Side-chain replacements in a minibinder against a SAV-6107-like HEPN domain protein

The target was the SAV-6107-like HEPN domain-containing protein from Actinomycetes.

Target sequence: MSATELLRHAQRIVKQSRADGLSSRMAAFLARQALEEIIELRCAGVGAPAPWANTRSQLVVLRSLDTEEAADGAAIAWNRLSAACHVHAFELQPSAAEIEYLCGVVESLLPDSVPP

Starting binder: MSKEEVAELFLKVLEKIVGKKTPKLKELAEFLAESFAESEEAVEIFLKLMNTKSFKDFAKDFAAEN

This is the structural model for those sequences.
């Protein structure tokens, strides 16, 4: 499943949830999976493909070779989505609005936005 | 494949991941089936995602909530 398809599902889920906590957490998980794919694609786009590396290492590559805006956006979104997936970790409950916002950030990081 | 068939498949996988049977897992399986039973491709890719540590942690956390 491509990053675009994962993100489409995440956005559909959060919109259909109507503030259901299950929907927000599942949307966060899918958005993070989409973002991880996007991060890998951007590494390749800057001439440093690292598909064998973990996401943290790939984010270091982006910090060095991508624009500051893209590297910052990717790192912040990845950390926030990771926290949303660990709702159990400390009363952080993802809101639908926060997940929708993060999905927008993830979409903006697509190296070749779908020509719609 | 039907939404009910997808839900039963997802439930079986979730129960294996969590190691127990709970109403919460049935709820999650049905929700995922509604979201992903639009195509066999979507189901297959989601099953692959269910094998990740990230999803397994998510499913265990969900099952532990009351």
């Amino acid at each position: 499943m491509s990053a675009t398809e994962l993100l489409r599902h995440a956005q559909r889920i959060v919109k259909q949830s109507r503030a259901d906590g299950l929907s927000s957490r599942m949307a966060a998980f899918l958005a993070r999976q989409a973002l991880e794919e996007i991060i890998e694609l951007r590494c390749a786009g800057v001439g440093a493909p690292a598909p064998w590396a973990n996401t943290r290492s790939q984010l270091v590559v982006l910090r060095s070779l991508d624009t500051e805006e893209a590297a910052d956006g990717a790192a912040i979104a990845w950390n926030r989505l990771s926290a949303a997936c660990h709702v159990h970790a400390f009363e952080l409950q993802p809101s639908a609005a926060e997940i929708e916002y993060l999905c927008g950030v993830v979409e903006s990081l697509l190296p070749d936005s779908v020509p719609p | 494949m039907s939404k009910e068939e997808v839900a039963e498949l997802f439930l079986k996988v979730l129960e294996k991941i969590v190691g127990k049977k709970t109403p919460k897992l049935k709820e999650l399986a049905e929700f995922l089936a509604e979201s992903f039973a639009e195509s066999e491709e979507a189901v297959e890719i989601f099953l692959k995602l269910m094998n990740t540590k990230s999803f397994k942690d998510f499913a265990k956390d969900f099952a532990a909530e009351n």

All structures and outcomes here were computed, not measured, and real binding may differ.

Step 1. The binder received isoleucine in place of Glu38, a loop residue salt-bridged to target Arg8 and Arg12, and glutamate in place of Phe58, which lay against target Arg25 and Met26. The variant was predicted to lose affinity, and the starting design stayed. It could not be placed reliably on the target. Lost charge pairing, lost aromatic packing or both may have been responsible.

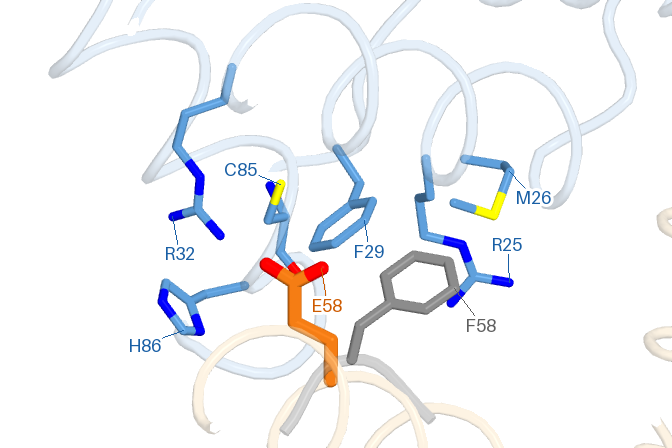
Glutamate (orange) in place of Phe58 (gray), overlaid on the earlier pose near target Arg25 and Met26 (blue). In every panel, a dashed line is a polar contact in that particular model; the description keeps to bonds found in a majority of the models.

Step 2. Phenylalanine was tried in place of Leu32, which touched target Met26 from helix 2. Predicted binding was preserved, and leucine stayed. The ring also reached Met26, but binder Ile45 and Phe46 lost their contacts with target Met1 and Met26, so the extra bulk apparently added nothing overall.

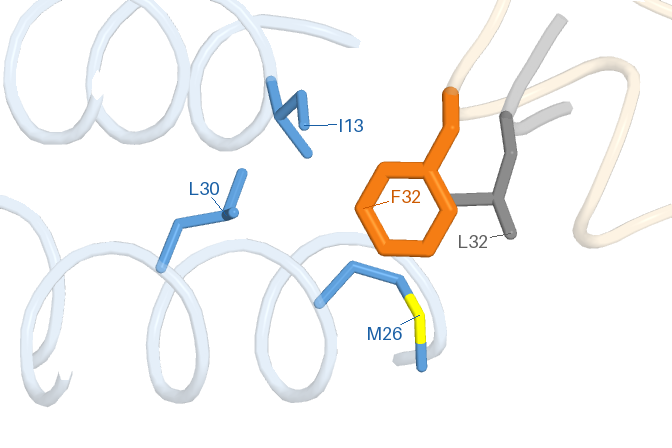
Phenylalanine in place of Leu32, with target Ile13, Met26 and Leu30.

Step 3. Helix 4 took leucine in place of Asp61, which grazed target His86. The computed effect on binding was neutral, and the replacement was dropped. Leucine rested on target His86 and His88, a gain perhaps offset by the lost salt bridge between binder Glu38 and target Arg8.

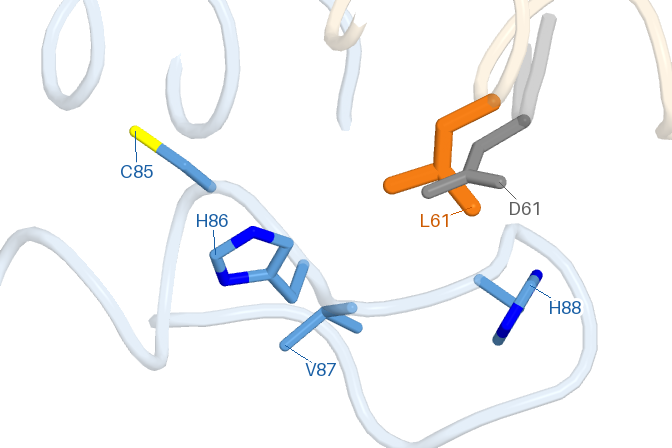
Leucine in place of Asp61, with target His86 and His88.

Step 4. Leucine was put in place of Phe31, a helix 2 residue contacting target Ile13, Leu22, Ser23 and Met26. Modelled binding came out far stronger, making this the best design so far. Leucine met target Ile13, Gln16 and Leu22, while binder Leu28 reached target Met26 and binder Ser35 gained a hydrogen bond to target His9. The smaller hydrophobic side chain probably let the helix seat better.

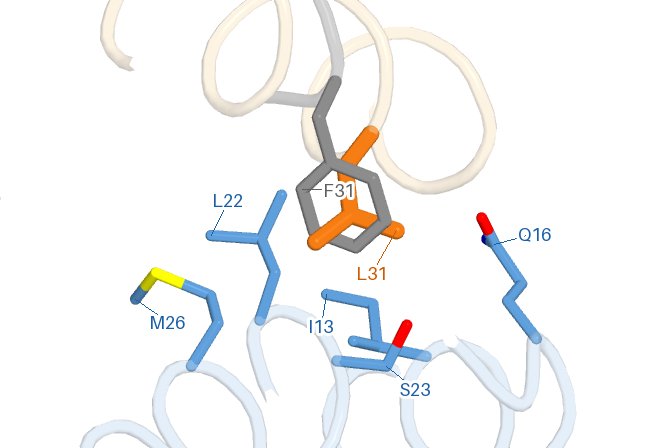
Leucine in place of Phe31, with target Ile13, Gln16 and Leu22.

Step 5. Helix 2 took isoleucine in place of Phe36, which leaned on target His9 and Leu30. Predicted affinity was diminished, and phenylalanine stayed. Isoleucine touched His9 but not Leu30, suggesting that a short, branched side chain could not span both.

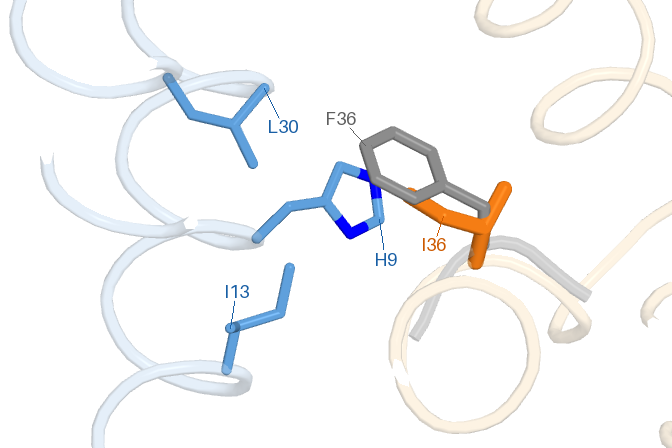
Isoleucine in place of Phe36, with target His9 and Leu30.

Step 6. Glycine in place of Ala42, which brushed target His9 from helix 3, came with asparagine in place of Phe55, which met target Phe29 from helix 4. The modelled complex seemed far more loosely bound, and both were dropped. Glycine still brushed His9, but asparagine made no lasting contact. Lost aromatic packing was a likely cause, although glycine may also have destabilized its helix.

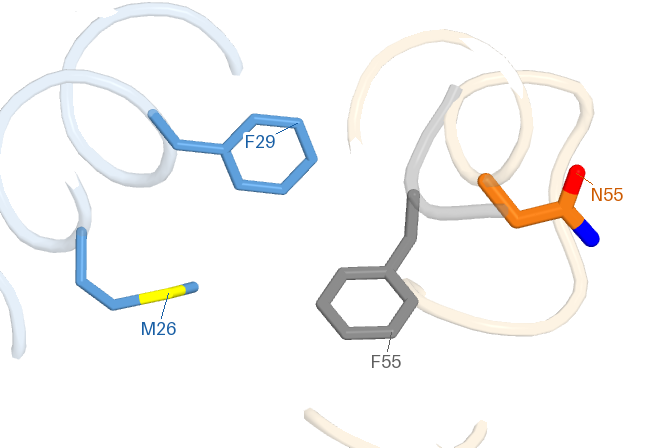
Asparagine in place of Phe55, with target Met26 and Phe29.

Step 7. The binder's tail took threonine in place of Glu65, which paired with target Arg25 and touched target His88, and glutamate in place of Asn66, which had no stable partner. The variant kept its predicted affinity and was not adopted. Threonine retained only the His88 contact and the new glutamate stayed free, so the salt bridge appeared dispensable.

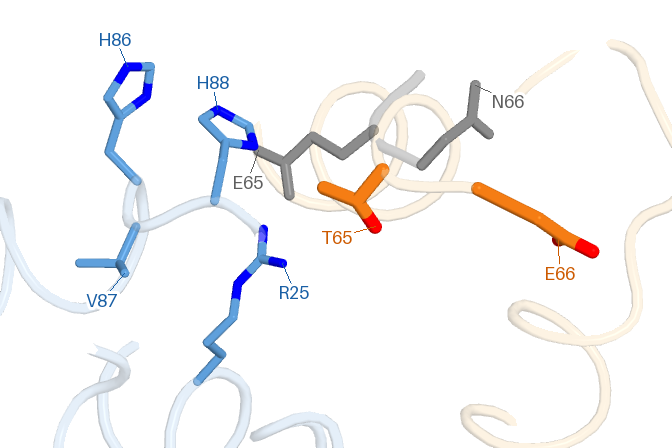
Threonine in place of Glu65 and glutamate in place of Asn66, with target Arg25 and His88.

Step 8. Asparagine in place of Phe36, which contacted target His9 and Leu30, was combined with glutamine in place of Phe62, which touched target Leu22 from helix 4. Predicted binding was severely impaired, and neither was kept. No dependable bound arrangement emerged. Polar amides were presumably poor substitutes for rings against these leucines, though their separate effects were unknown.

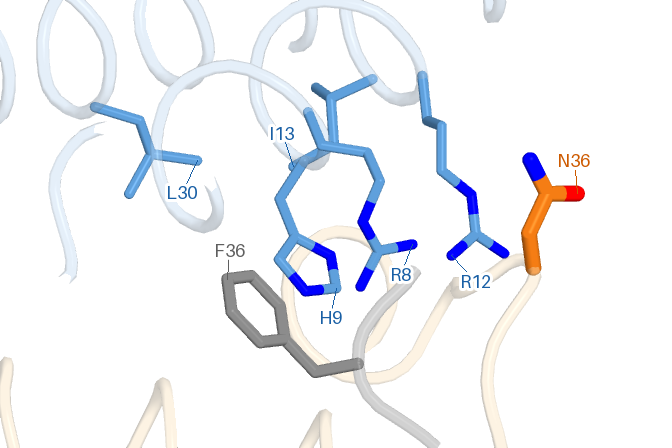
Asparagine in place of Phe36, overlaid on the earlier pose near target His9 and Leu30.

Step 9. Phenylalanine was tried in place of Ser35, a helix 2 residue that hydrogen-bonded to target His9, made a backbone hydrogen bond with target Arg12 and touched target Ile13. The computed effect on binding was unfavorable, and serine stayed. The ring covered target Arg12, Ile13 and Gln16, but the His9 bond vanished and binder Leu31 left Ile13. Those losses probably outweighed the new packing.

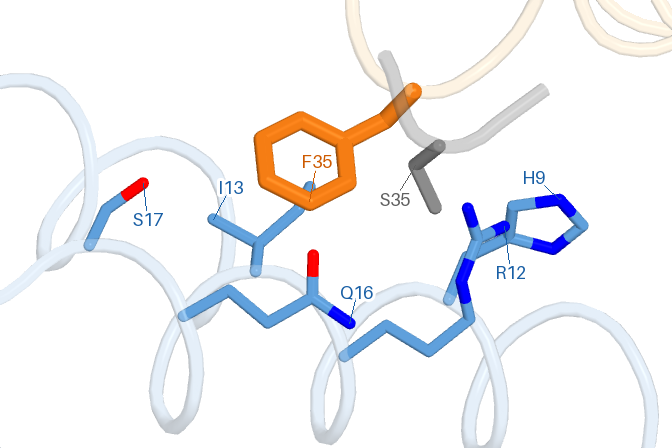
Phenylalanine in place of Ser35, with target His9, Arg12, Ile13 and Gln16.

Step 10. Aspartate was put in place of Phe55, the partner of target Phe29. Predicted binding came out far weaker than for the best design so far, which stood. The variant's position on the target was uncertain. This single replacement suggested that a small charged group could not stand in for hydrophobic contact with Phe29.

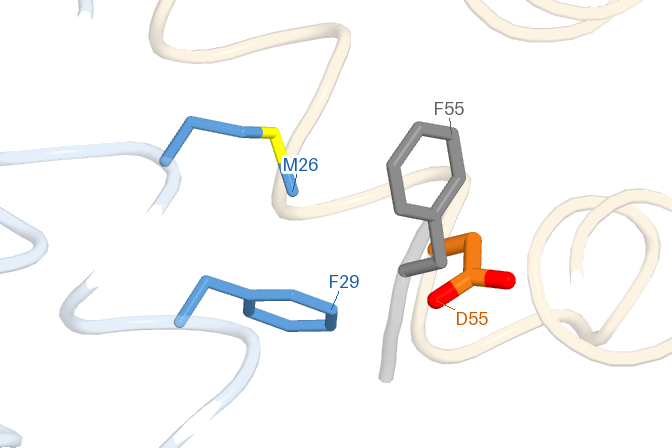
Aspartate in place of Phe55, overlaid on the earlier pose near target Met26 and Phe29.

Step 11. Helix 3 took aspartate in place of Ile45, which lay against target Glu5. Predicted affinity improved, and this became the best design so far. Aspartate and binder Phe36 both touched target Met1, yet the new charge sat near the similarly negative Glu5, and binder Phe46 and Leu49 lost some packing. The contacts did not readily explain the gain.

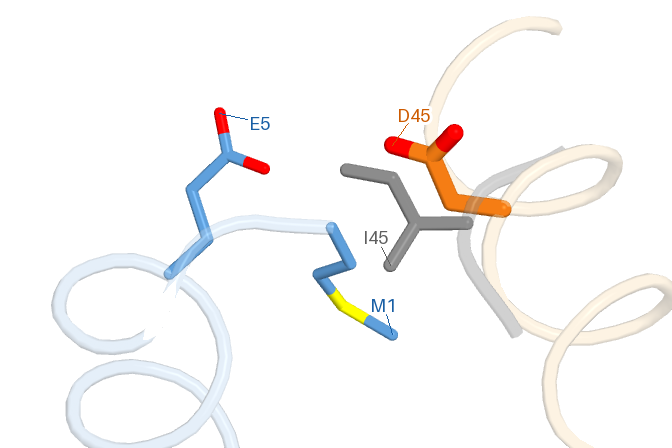
Aspartate in place of Ile45, with target Met1 and Glu5.

Step 12. Tyrosine in place of Ser35, which engaged target His9 and Ile13, came with methionine in place of Asp45, beside target Met1 and Glu5. The modelled complex seemed far more loosely bound, and both were dropped. Methionine touched Met1 and Glu5, while tyrosine lay on target Arg12 and Ile13 without bonding to His9. Binder Leu28 and Leu31 lost packing, possibly through crowding by the ring, but either replacement could have contributed.

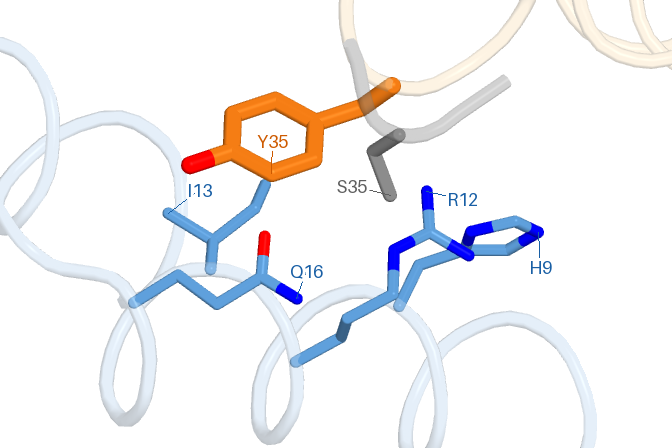
Tyrosine in place of Ser35, with target His9, Arg12 and Ile13.

Step 13. Tyrosine was tried in place of Asp45, the neighbor of target Met1 and Glu5. The variant was predicted to lose affinity, and aspartate stayed. The ring reached target Met1 and Leu6, while binder Glu34 left target Gln16 and binder Leu49 left Met1. Other contacts formed as well, so the cause was unclear.

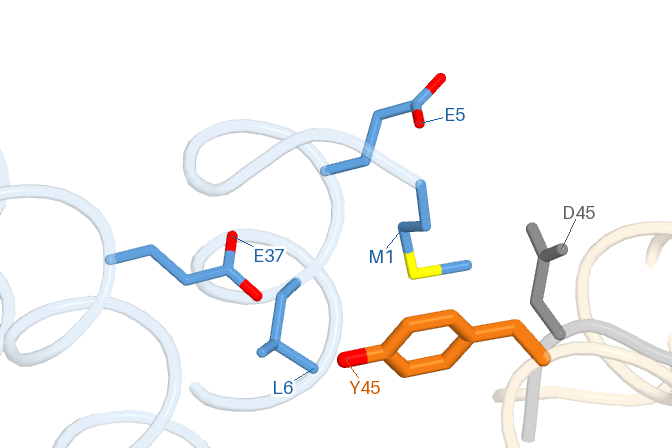
Tyrosine in place of Asp45, with target Met1, Glu5 and Leu6.

Step 14. The binder received methionine in place of both Leu28, which touched target Leu22 and Met26 from helix 2, and Ser54, which touched target Phe29 from helix 4. Predicted binding was impaired, and neither was kept. Binder Met28 held the same partners, whereas Met54 traded Phe29 for target Gln33. Either flexible side chain may have fitted less snugly.

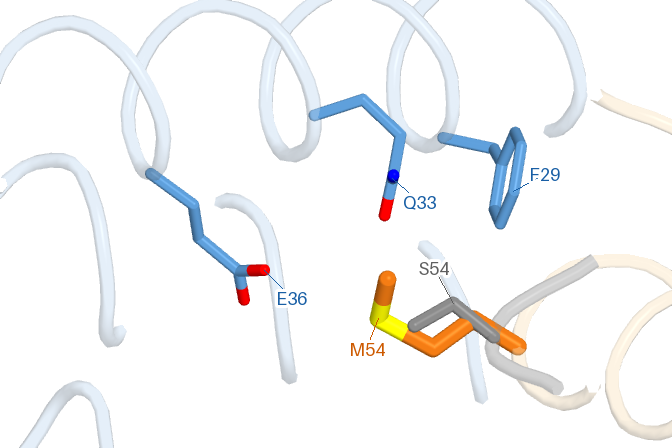
Methionine in place of Ser54, with target Phe29 and Gln33.

Step 15. The tail took tryptophan in place of Glu65, which was salt-bridged to target Arg25. The computed effect on binding was neutral, and glutamate stayed. Tryptophan rested on target His88 instead, again suggesting a tolerant position.

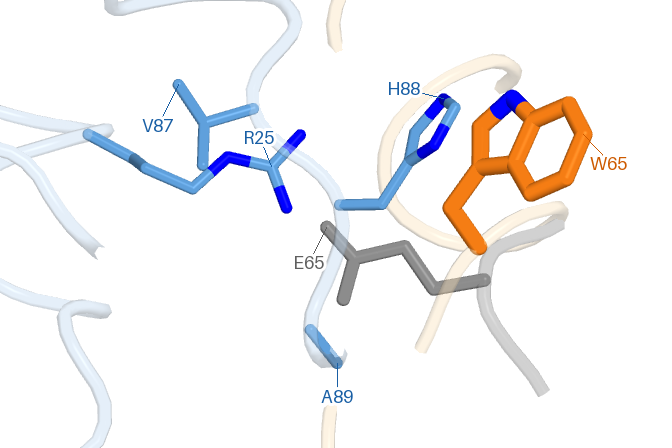
Tryptophan in place of Glu65, with target Arg25 and His88.

Step 16. Glutamine in place of Glu41, a helix 3 residue with no persistent target contact, came with tyrosine in place of Phe62, which touched target Leu22. Modelled binding came out stronger, and both entered the best design so far. Glutamine remained free and tyrosine kept Leu22, while binder Glu27, Phe46 and Leu49 gained target Leu22, Met26 and Gln33, respectively. Less negative charge near target Glu5 or the added hydroxyl might have helped, but neither was tested alone.

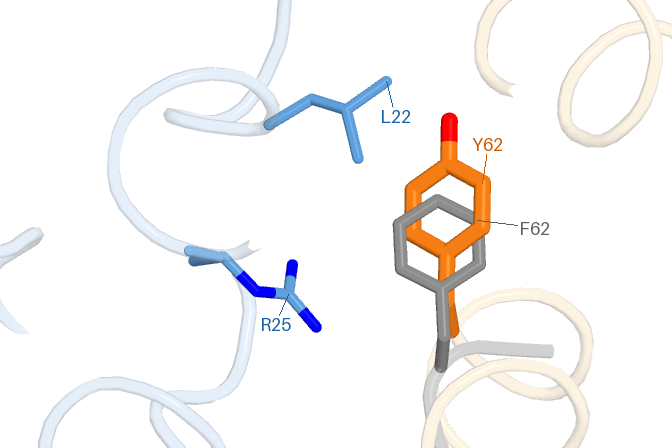
Tyrosine in place of Phe62, with target Leu22 and Arg25.

Step 17. Glutamate was put in place of Ser35, which engaged target His9, Arg12 and Ile13. Predicted affinity was retained, and serine stayed. Glutamate kept the His9 hydrogen bond and formed a salt bridge with Arg12, although binder Phe36 lost target Leu30. Keeping the His9 bond may explain why it was tolerated where phenylalanine was not.

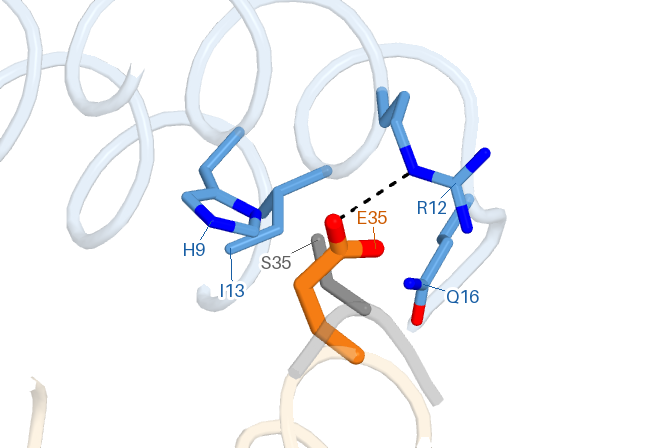
Glutamate in place of Ser35, with target His9, Arg12 and Ile13.

The best design overall came from step 16. It carried Leu31, Gln41, Asp45 and Tyr62 and was predicted to bind far better than the start.

Final binder: MSKEEVAELFLKVLEKIVGKKTPKLKELAELLAESFAESEQAVEDFLKLMNTKSFKDFAKDYAAEN

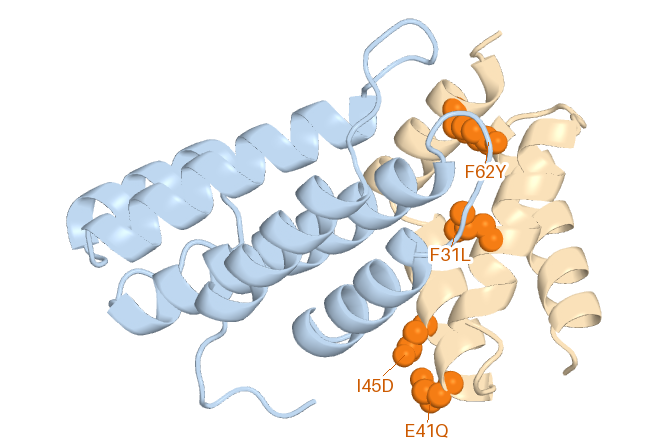
The final complex, with the target pale blue, the binder pale orange and the replaced side chains as orange spheres.

The predictions favored a binder whose helices 2 and 4 covered target Ile13, Leu22, Met26, Phe29 and Leu30 with well-fitted hydrophobic side chains. On the binder, that meant leucine rather than phenylalanine at 31, phenylalanine at 36 and 55, and probably rings at 58 and 62, which were changed only in pairs. Position 35 suited a hydrogen-bonding partner for target His9, Glu38 complemented target Arg8 and Arg12, and position 45 did better with aspartate than with isoleucine or tyrosine. Added bulk at 32, 61 or 65 brought no predicted benefit. The changes to avoid were aromatic rings at 35 and small polar or charged groups in place of the binder's central phenylalanines.